# Side-chain swaps in a nanobody against a Clostridium phage XkdN-like protein

The starting design was a nanobody (VHH) modelled against a phage XkdN-like protein from Clostridium. Its CDR3 lay across the target's helices, while CDR1 and the framework each met a target loop.

Target sequence: MNLVEQLLKIDAGKIEVPSREVKLKLAKLGNMEITFKCNAISMERYNEIQERVLQVDKKGNIQGFATAQAKIETVLAGVPELRSEELMKHFKAPTPKELMNKIFLPGEVDILADTVTEISGVESTNKKEDIKNS

Starting nanobody: QVQLQESGGGLVQPGGSLRLSCAASGFTFRNFLDSWVRQAPGEGREWVSSIRSTTGGTYYADSVKGRFTIARDNVKNTLYLLMDSLKSDDTAVYYCARMDNVRFNPPSWGQGTQVTVSS

Predicted structure:
Amino acid sequence: MNLVEQLLKIDAGKIEVPSREVKLKLAKLGNMEITFKCNAISMERYNEIQERVLQVDKKGNIQGFATAQAKIETVLAGVPELRSEELMKHFKAPTPKELMNKIFLPGEVDILADTVTEISGVESTNKKEDIKNS
Amino acid sequence: QVQLQESGGGLVQPGGSLRLSCAASGFTFRNFLDSWVRQAPGEGREWVSSIRSTTGGTYYADSVKGRFTIARDNVKNTLYLLMDSLKSDDTAVYYCARMDNVRFNPPSWGQGTQVTVSS
């Protein structure tokens, strides 16, 4: 059976994106434990977020690196429930970014963003230690 | 952490060419954005060019487009800037920077190499 024949046997309606549950005790919410389902995102979406990190003005000068914004966008892409209008209304946050800033500490955002990037398969850490430097 | 080391700077006449190199060592992810950035005395840090590790896509500031070429040798883990048709305005310290876009960390910077274009 060739590659095409093998792939044609796959039920297209059963394609699933990798996901992982993460439990966090949210310090701003009285250390309530909340479970977040993090979903993988596409390489195209990931690259779009990356491209916005370097901030350059009209003169070509570097103004900064929007790393915190990139992490927020990664979480929103992988945990779409955080875009809920009901949650935004409840916490009086006009945007998903402002909702996230209200309910999370930066370290909690980091955990969710790292989870999304890990399950999206964009990491490789197999670099060997350089023995000559030790 | 990745460690970056620039080389290849020097004194050149207007219209001349130089090749800058940036050797990378240490821990790194596969997904990163490598950049050249330059700074003349008393000036801000000017972005020059970038290359994406995943797609190989290249980007250039308008001031260098058509004259400079960014490239990577993935086997040597080395970033290059091929500079042609150099002008006095290109005089600066040139830095390489790597932005680890997997974790969106602030960039790692090299120490810089001086390029001087003088008649």

Residues are numbered sequentially along each chain, not by an antibody scheme. The binder's Phe104 sat among target residues including Val53, Thr67 and Ala70, and its Arg103 paired with target Asp114 and Glu123. All structures and changes in binding were computed, and none was measured in the lab. Each design was built on, and compared with, the best one so far, called the incumbent.

## 1. V102W

In CDR3, Val102 rested against target Val122 and Glu123, and its backbone hydrogen-bonded to target Tyr46. V102W gave a worse predicted binder. The variant could not be placed reliably, so crowding by the large indole ring is only a possible cause.

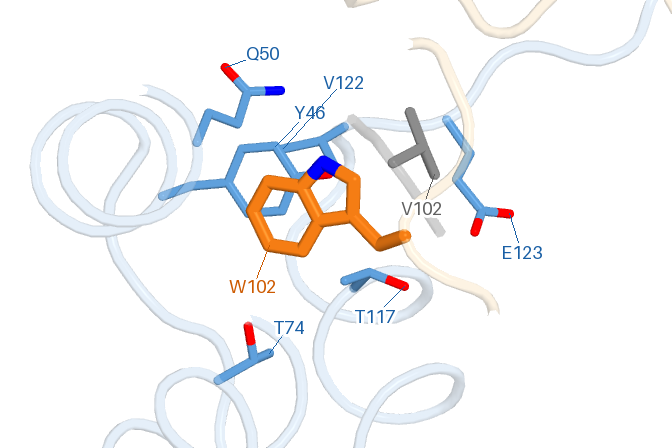
V102W laid onto the earlier pose, with the old side chain gray, the new one orange, and target residues including Tyr46, Val122 and Glu123 blue. The close-ups each come from a single predicted structure, whose polar contacts are dashed; the text follows the consensus of the predictions, so the two can differ.

## 2. R30Q and N31P

In CDR1, Arg30 hydrogen-bonded to target Ser124, while Asn31 only grazed target Met43, Tyr46, Gln50 and Val122. With R30Q and N31P together, predicted target engagement was reduced relative to the incumbent. No dependable pose emerged. Proline may have distorted the loop, but neither swap was tested alone.

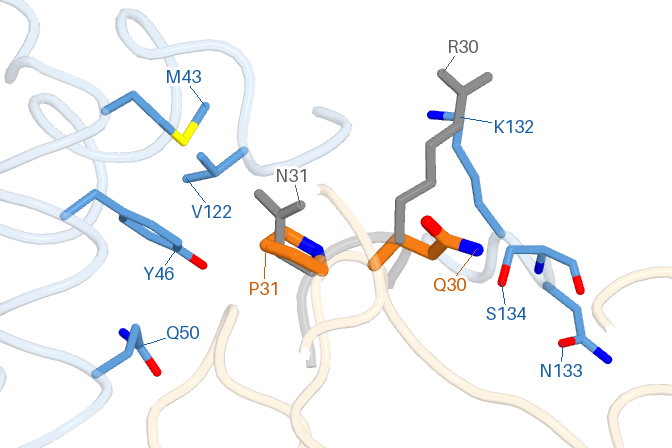
R30Q and N31P, with target residues including Met43, Tyr46, Gln50 and Val122.

## 3. F27L

Phe27 in CDR1 leaned on target Thr125. F27L is worth a look because it left predicted binding about the same, and the incumbent stayed. Leu27 made no consistent contact, and the binder's Phe29 lost touch with target Glu123. The ring at position 27 apparently contributed little in this pose.

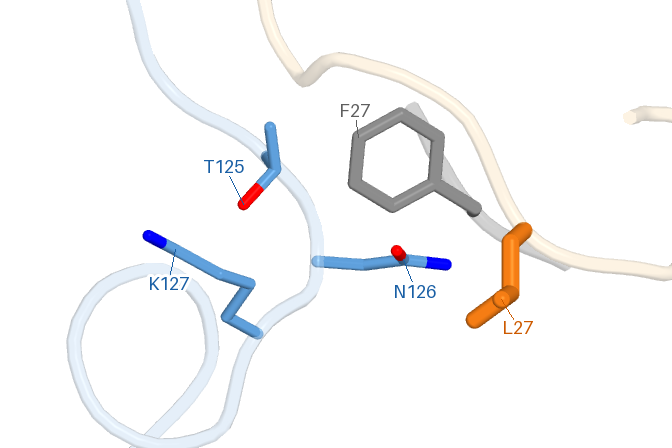
F27L beside target Thr125, Asn126 and Lys127.

## 4. F29S

Phe29, also in CDR1, lay against target Glu123. Introducing F29S brought a decline in predicted binding. The pose was too uncertain to read contacts from, though small, polar serine may have removed bulk that supported the loop.

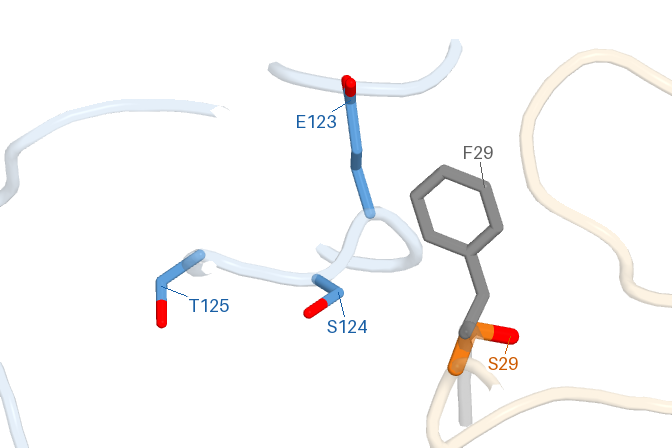
F29S beside target Glu123, Ser124 and Thr125.

## 5. N101L

Asn101 in CDR3 touched target Gln50 and made a backbone hydrogen bond to target Tyr46. When N101L was applied, modelled binding strengthened, and this design became the incumbent.

Leu101 reached target Val53 as well as Gln50, and its backbone bond moved to Gln50. The binder's Leu33 and Met99 gained contacts with target Leu54 and Thr67, respectively, although its Phe104 lost target Lys71. A nonpolar side chain probably suited the surface around Val53 better than an amide did.

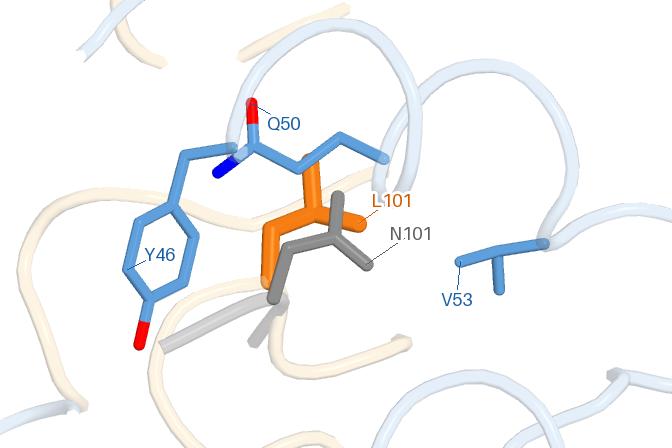
N101L with target Tyr46, Gln50 and Val53.

## 6. G57R and L101M

Gly57 in CDR2 had no regular partner on the target, and Leu101 in CDR3 touched target Gln50 and Val53. G57R with L101M was predicted to make a better binder, and both swaps were carried forward.

Met101 kept those contacts and added a backbone hydrogen bond to target Tyr46, while Arg57 found no lasting contact. Flexible methionine may have let the loop settle, but the gain cannot be assigned to either swap.

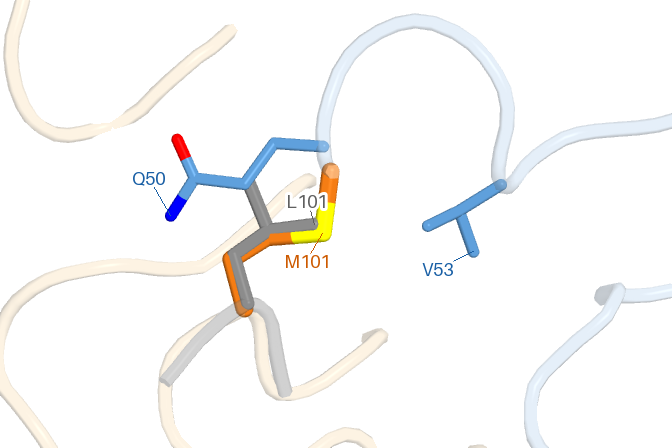
L101M with target Gln50 and Val53.

## 7. F104L

The incumbent's Phe104, in CDR3, nestled among target Ile49, Gln50, Val53, Thr67, Ala70 and Lys71. F104L made a worse binder in the prediction.

Leu104 retained only target Val53, Thr67 and Lys71. The pose shifted, and the binder's Val102 lost its backbone bond to target Tyr46. Leucine is hydrophobic too, but it was probably too small to span this helical surface.

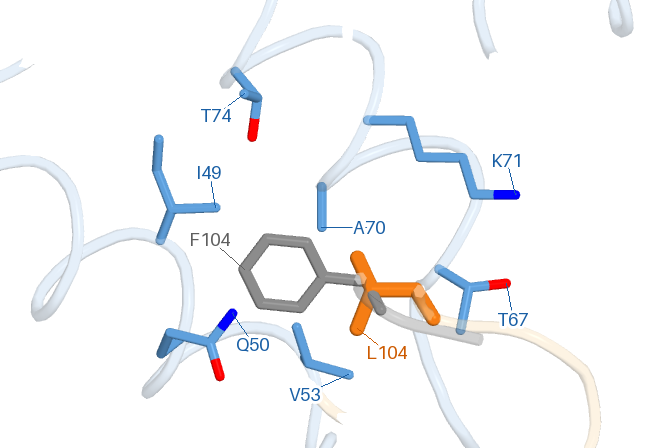
F104L among target residues including Ile49, Val53, Thr67, Ala70 and Lys71.

## 8. L33I

Leu33 in CDR1 touched Leu54 on a target strand. With L33I, computed target engagement improved, making this design the incumbent.

Ile33 contacted target Phe65 as well as Leu54, and the nanobody shifted. Its Asn31 now hydrogen-bonded to target Tyr46 and Gln50, and its Phe29 reached target Thr125. In exchange, framework Val37 and Arg45 let go of target Ile62, and framework Trp47 left target Leu54. Isoleucine branches closer to the backbone, which may have favored a seating that made more use of CDR1.

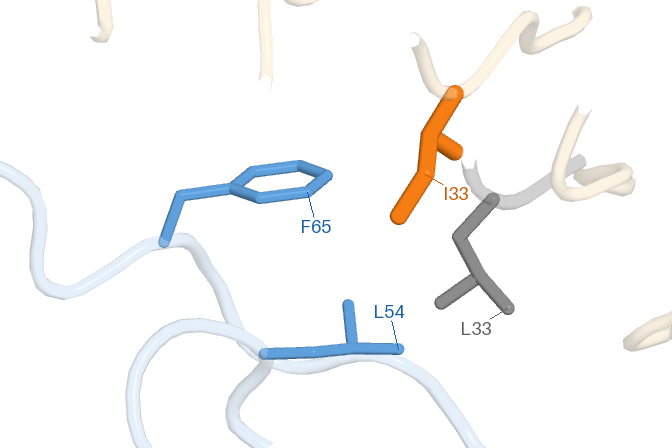
L33I with target Leu54 and Phe65.

## 9. M99L

Met99 in CDR3 rested on target Phe65 and Thr67. M99L is instructive because it hardly moved predicted binding, and it was not kept. Leu99 held the same partners, suggesting that either nonpolar side chain could cover this patch.

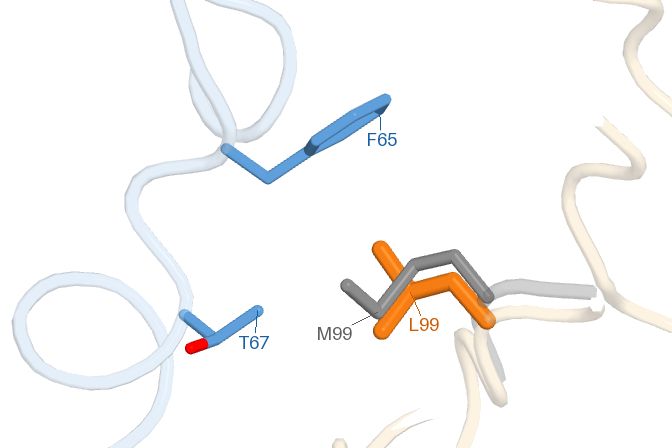
M99L with target Phe65 and Thr67.

## 10. R30N

Arg30 in CDR1 lay along target Ser124 and Thr125, bonded backbone to backbone with Ser124. Introducing R30N produced no real shift in predicted binding, so arginine stayed.

Asn30 preserved those contacts and added hydrogen bonds to target Ser124 and the Thr125 backbone. Such bonds compete with water, which may explain the lack of gain. The positive charge appeared dispensable.

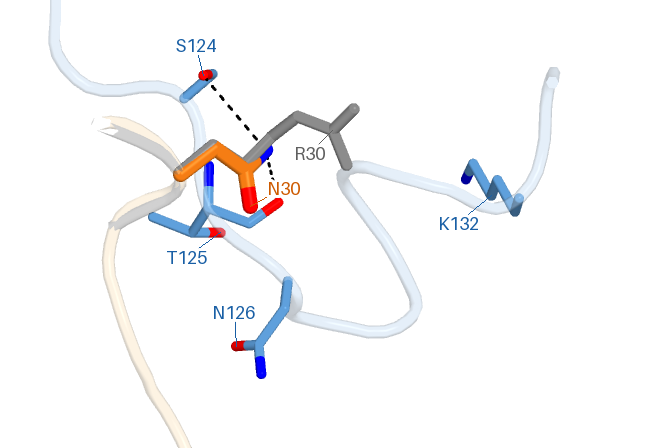
R30N with target Ser124, Thr125, Asn126 and Lys132.

## 11. N31Y and V102Y

Asn31 in CDR1 hydrogen-bonded to target Tyr46 and Gln50, and Val102 in CDR3 touched target Glu123. When N31Y and V102Y were applied, predicted binding weakened sharply.

Tyr31 pressed against target Met43, Tyr46 and Gln50 without the former hydrogen bonds. Tyr102 met target Thr117, Val122 and Glu123 and made a backbone bond to target Tyr46. However, the pose moved, and binder residues 27 to 29 lost contacts with target Thr125 and Asn126. One or both rings may have pried CDR1 away from that loop.

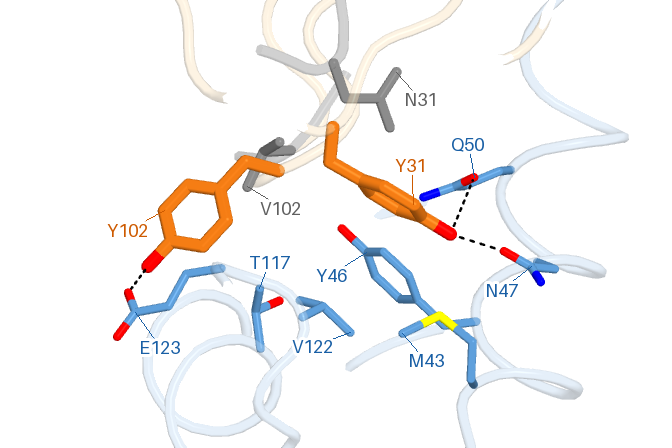
N31Y and V102Y, with target residues including Tyr46, Gln50, Val122 and Glu123.

## 12. R103E

Arg103 in CDR3 formed salt bridges with target Asp114 and Glu123. The computed verdict on R103E was a worse binder.

Glu103 lost the bridges and placed a negative charge near target Asp114, making electrostatics the likely cause. The binder's Thr28 and Arg30 also lost their backbone pairing with target Asn126 and Ser124.

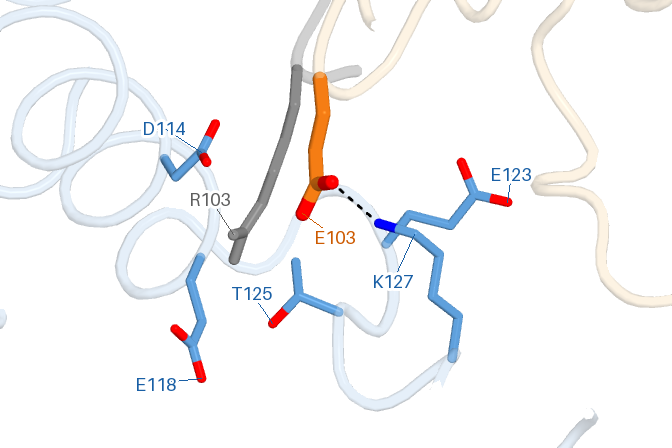
R103E with target residues including Asp114, Glu118 and Glu123.

## 13. F29S and M101L

Phe29 in CDR1 touched target Glu123 and Thr125. Met101 in CDR3 touched target Val53 and Phe65, with a backbone bond to target Gln50. F29S with M101L gave a far worse predicted binder.

Ser29 had no stable contact, and Leu101 engaged only target Gln50. The pose shifted, and the binder's Thr28 and Asn31 lost bonds to target Asn126 and Tyr46. F29S had already been unfavorable alone and probably contributed, but the return to leucine may also have mattered.

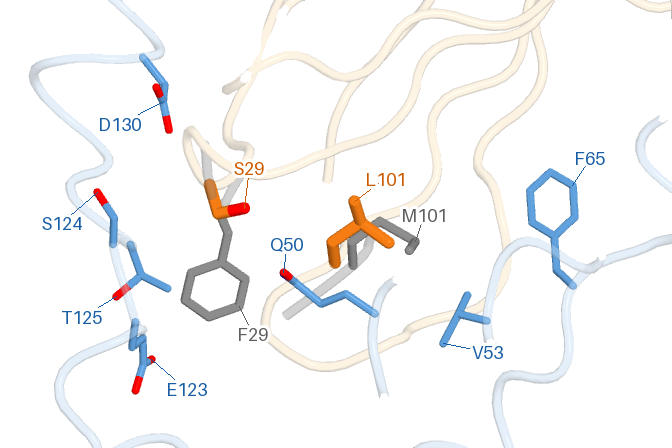
M101L and F29S, with target residues including Gln50, Val53, Phe65, Glu123 and Thr125.

## 14. G26N

Gly26 in CDR1 hydrogen-bonded through its backbone to target Asn126. With G26N, predicted target engagement fell far below the incumbent's.

Asn26 held no consistent contact, and the binder's Phe27, Thr28 and Phe29 lost interactions with target Thr125, Asn126 and Glu123, respectively. Glycine's backbone freedom may have been what let CDR1 follow the target loop.

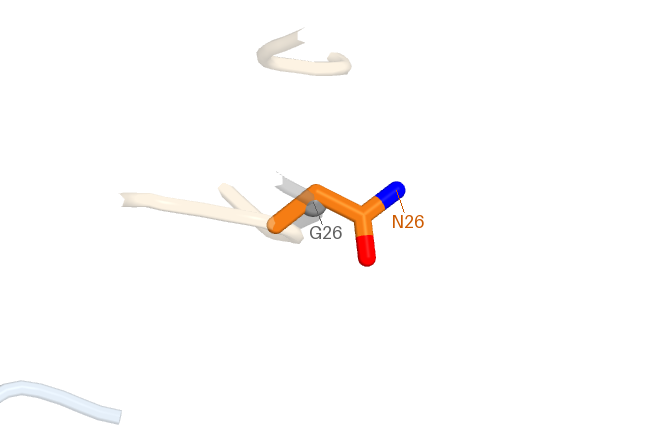
G26N, with no target residue near enough to be drawn.

## 15. R30T and M101I

Arg30 in CDR1 paired with the backbone of target Ser124, while Met101 in CDR3 lay on target Val53 and Phe65. Introducing R30T and M101I brought a steep decline in predicted binding.

Thr30 still hydrogen-bonded to target Ser124, but no longer backbone to backbone. Ile101 made backbone bonds to target Tyr46 and Gln50 but missed Val53 and Phe65, and the binder's Asn31 lost its bond to target Tyr46. Both new residues branch next to the backbone and may have strained their loops, though their effects were not separated.

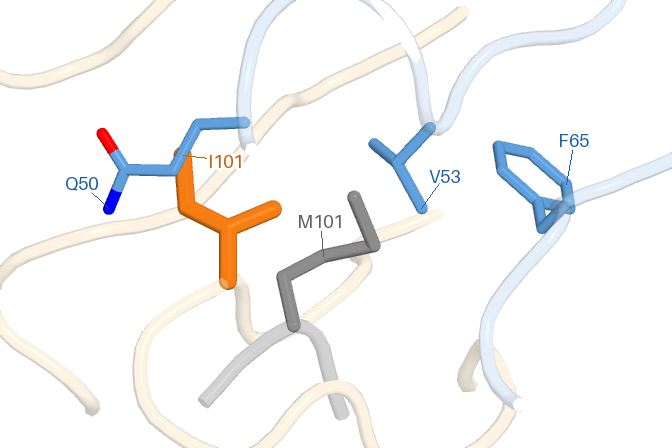
M101I with target Gln50, Val53 and Phe65.

## The best design and what this target wants

Design 8 was the best overall, carrying L33I, G57R and N101M, the last by way of leucine. Its predicted binding was far better than the starting design's, and its interface was modelled with moderate confidence.

Final nanobody: QVQLQESGGGLVQPGGSLRLSCAASGFTFRNFIDSWVRQAPGEGREWVSSIRSTTGRTYYADSVKGRFTIARDNVKNTLYLLMDSLKSDDTAVYYCARMDMVRFNPPSWGQGTQVTVSS

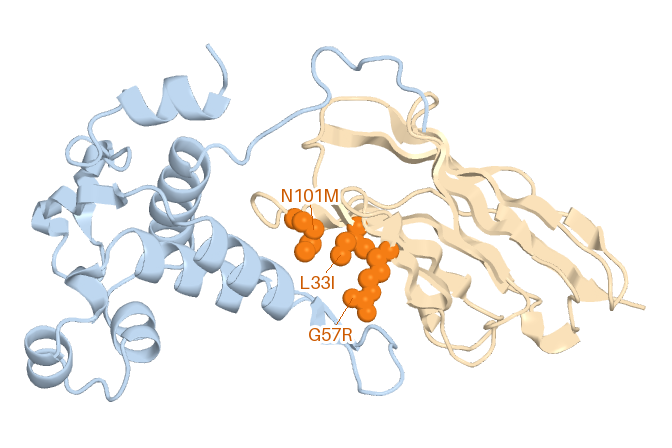
The final complex, with the target pale blue, the binder pale orange, and side chains that differ from the start as orange spheres.

The predictions favor nonpolar coverage of target Val53, Leu54, Phe65 and Thr67. On the binder, that means phenylalanine at 104, isoleucine at 33, and methionine or leucine at 99. Position 101 favors leucine over asparagine, while methionine's further gain came only alongside Arg57.

They also favor a positive side chain at binder position 103, facing target Asp114 and Glu123, and a CDR1 that follows the target loop from Glu123 to Asn126. In the best design, that CDR1 kept Gly26, Phe29 and the hydrogen-bonding Asn31, and position 30 tolerated asparagine in place of arginine.

The predictions argue against shrinking the binder's Phe29 or Phe104, reversing the charge at 103, and putting asparagine at 26 or a large aromatic ring at 102. Proline and tyrosine at 31 also look risky, though each was tried only with a second swap.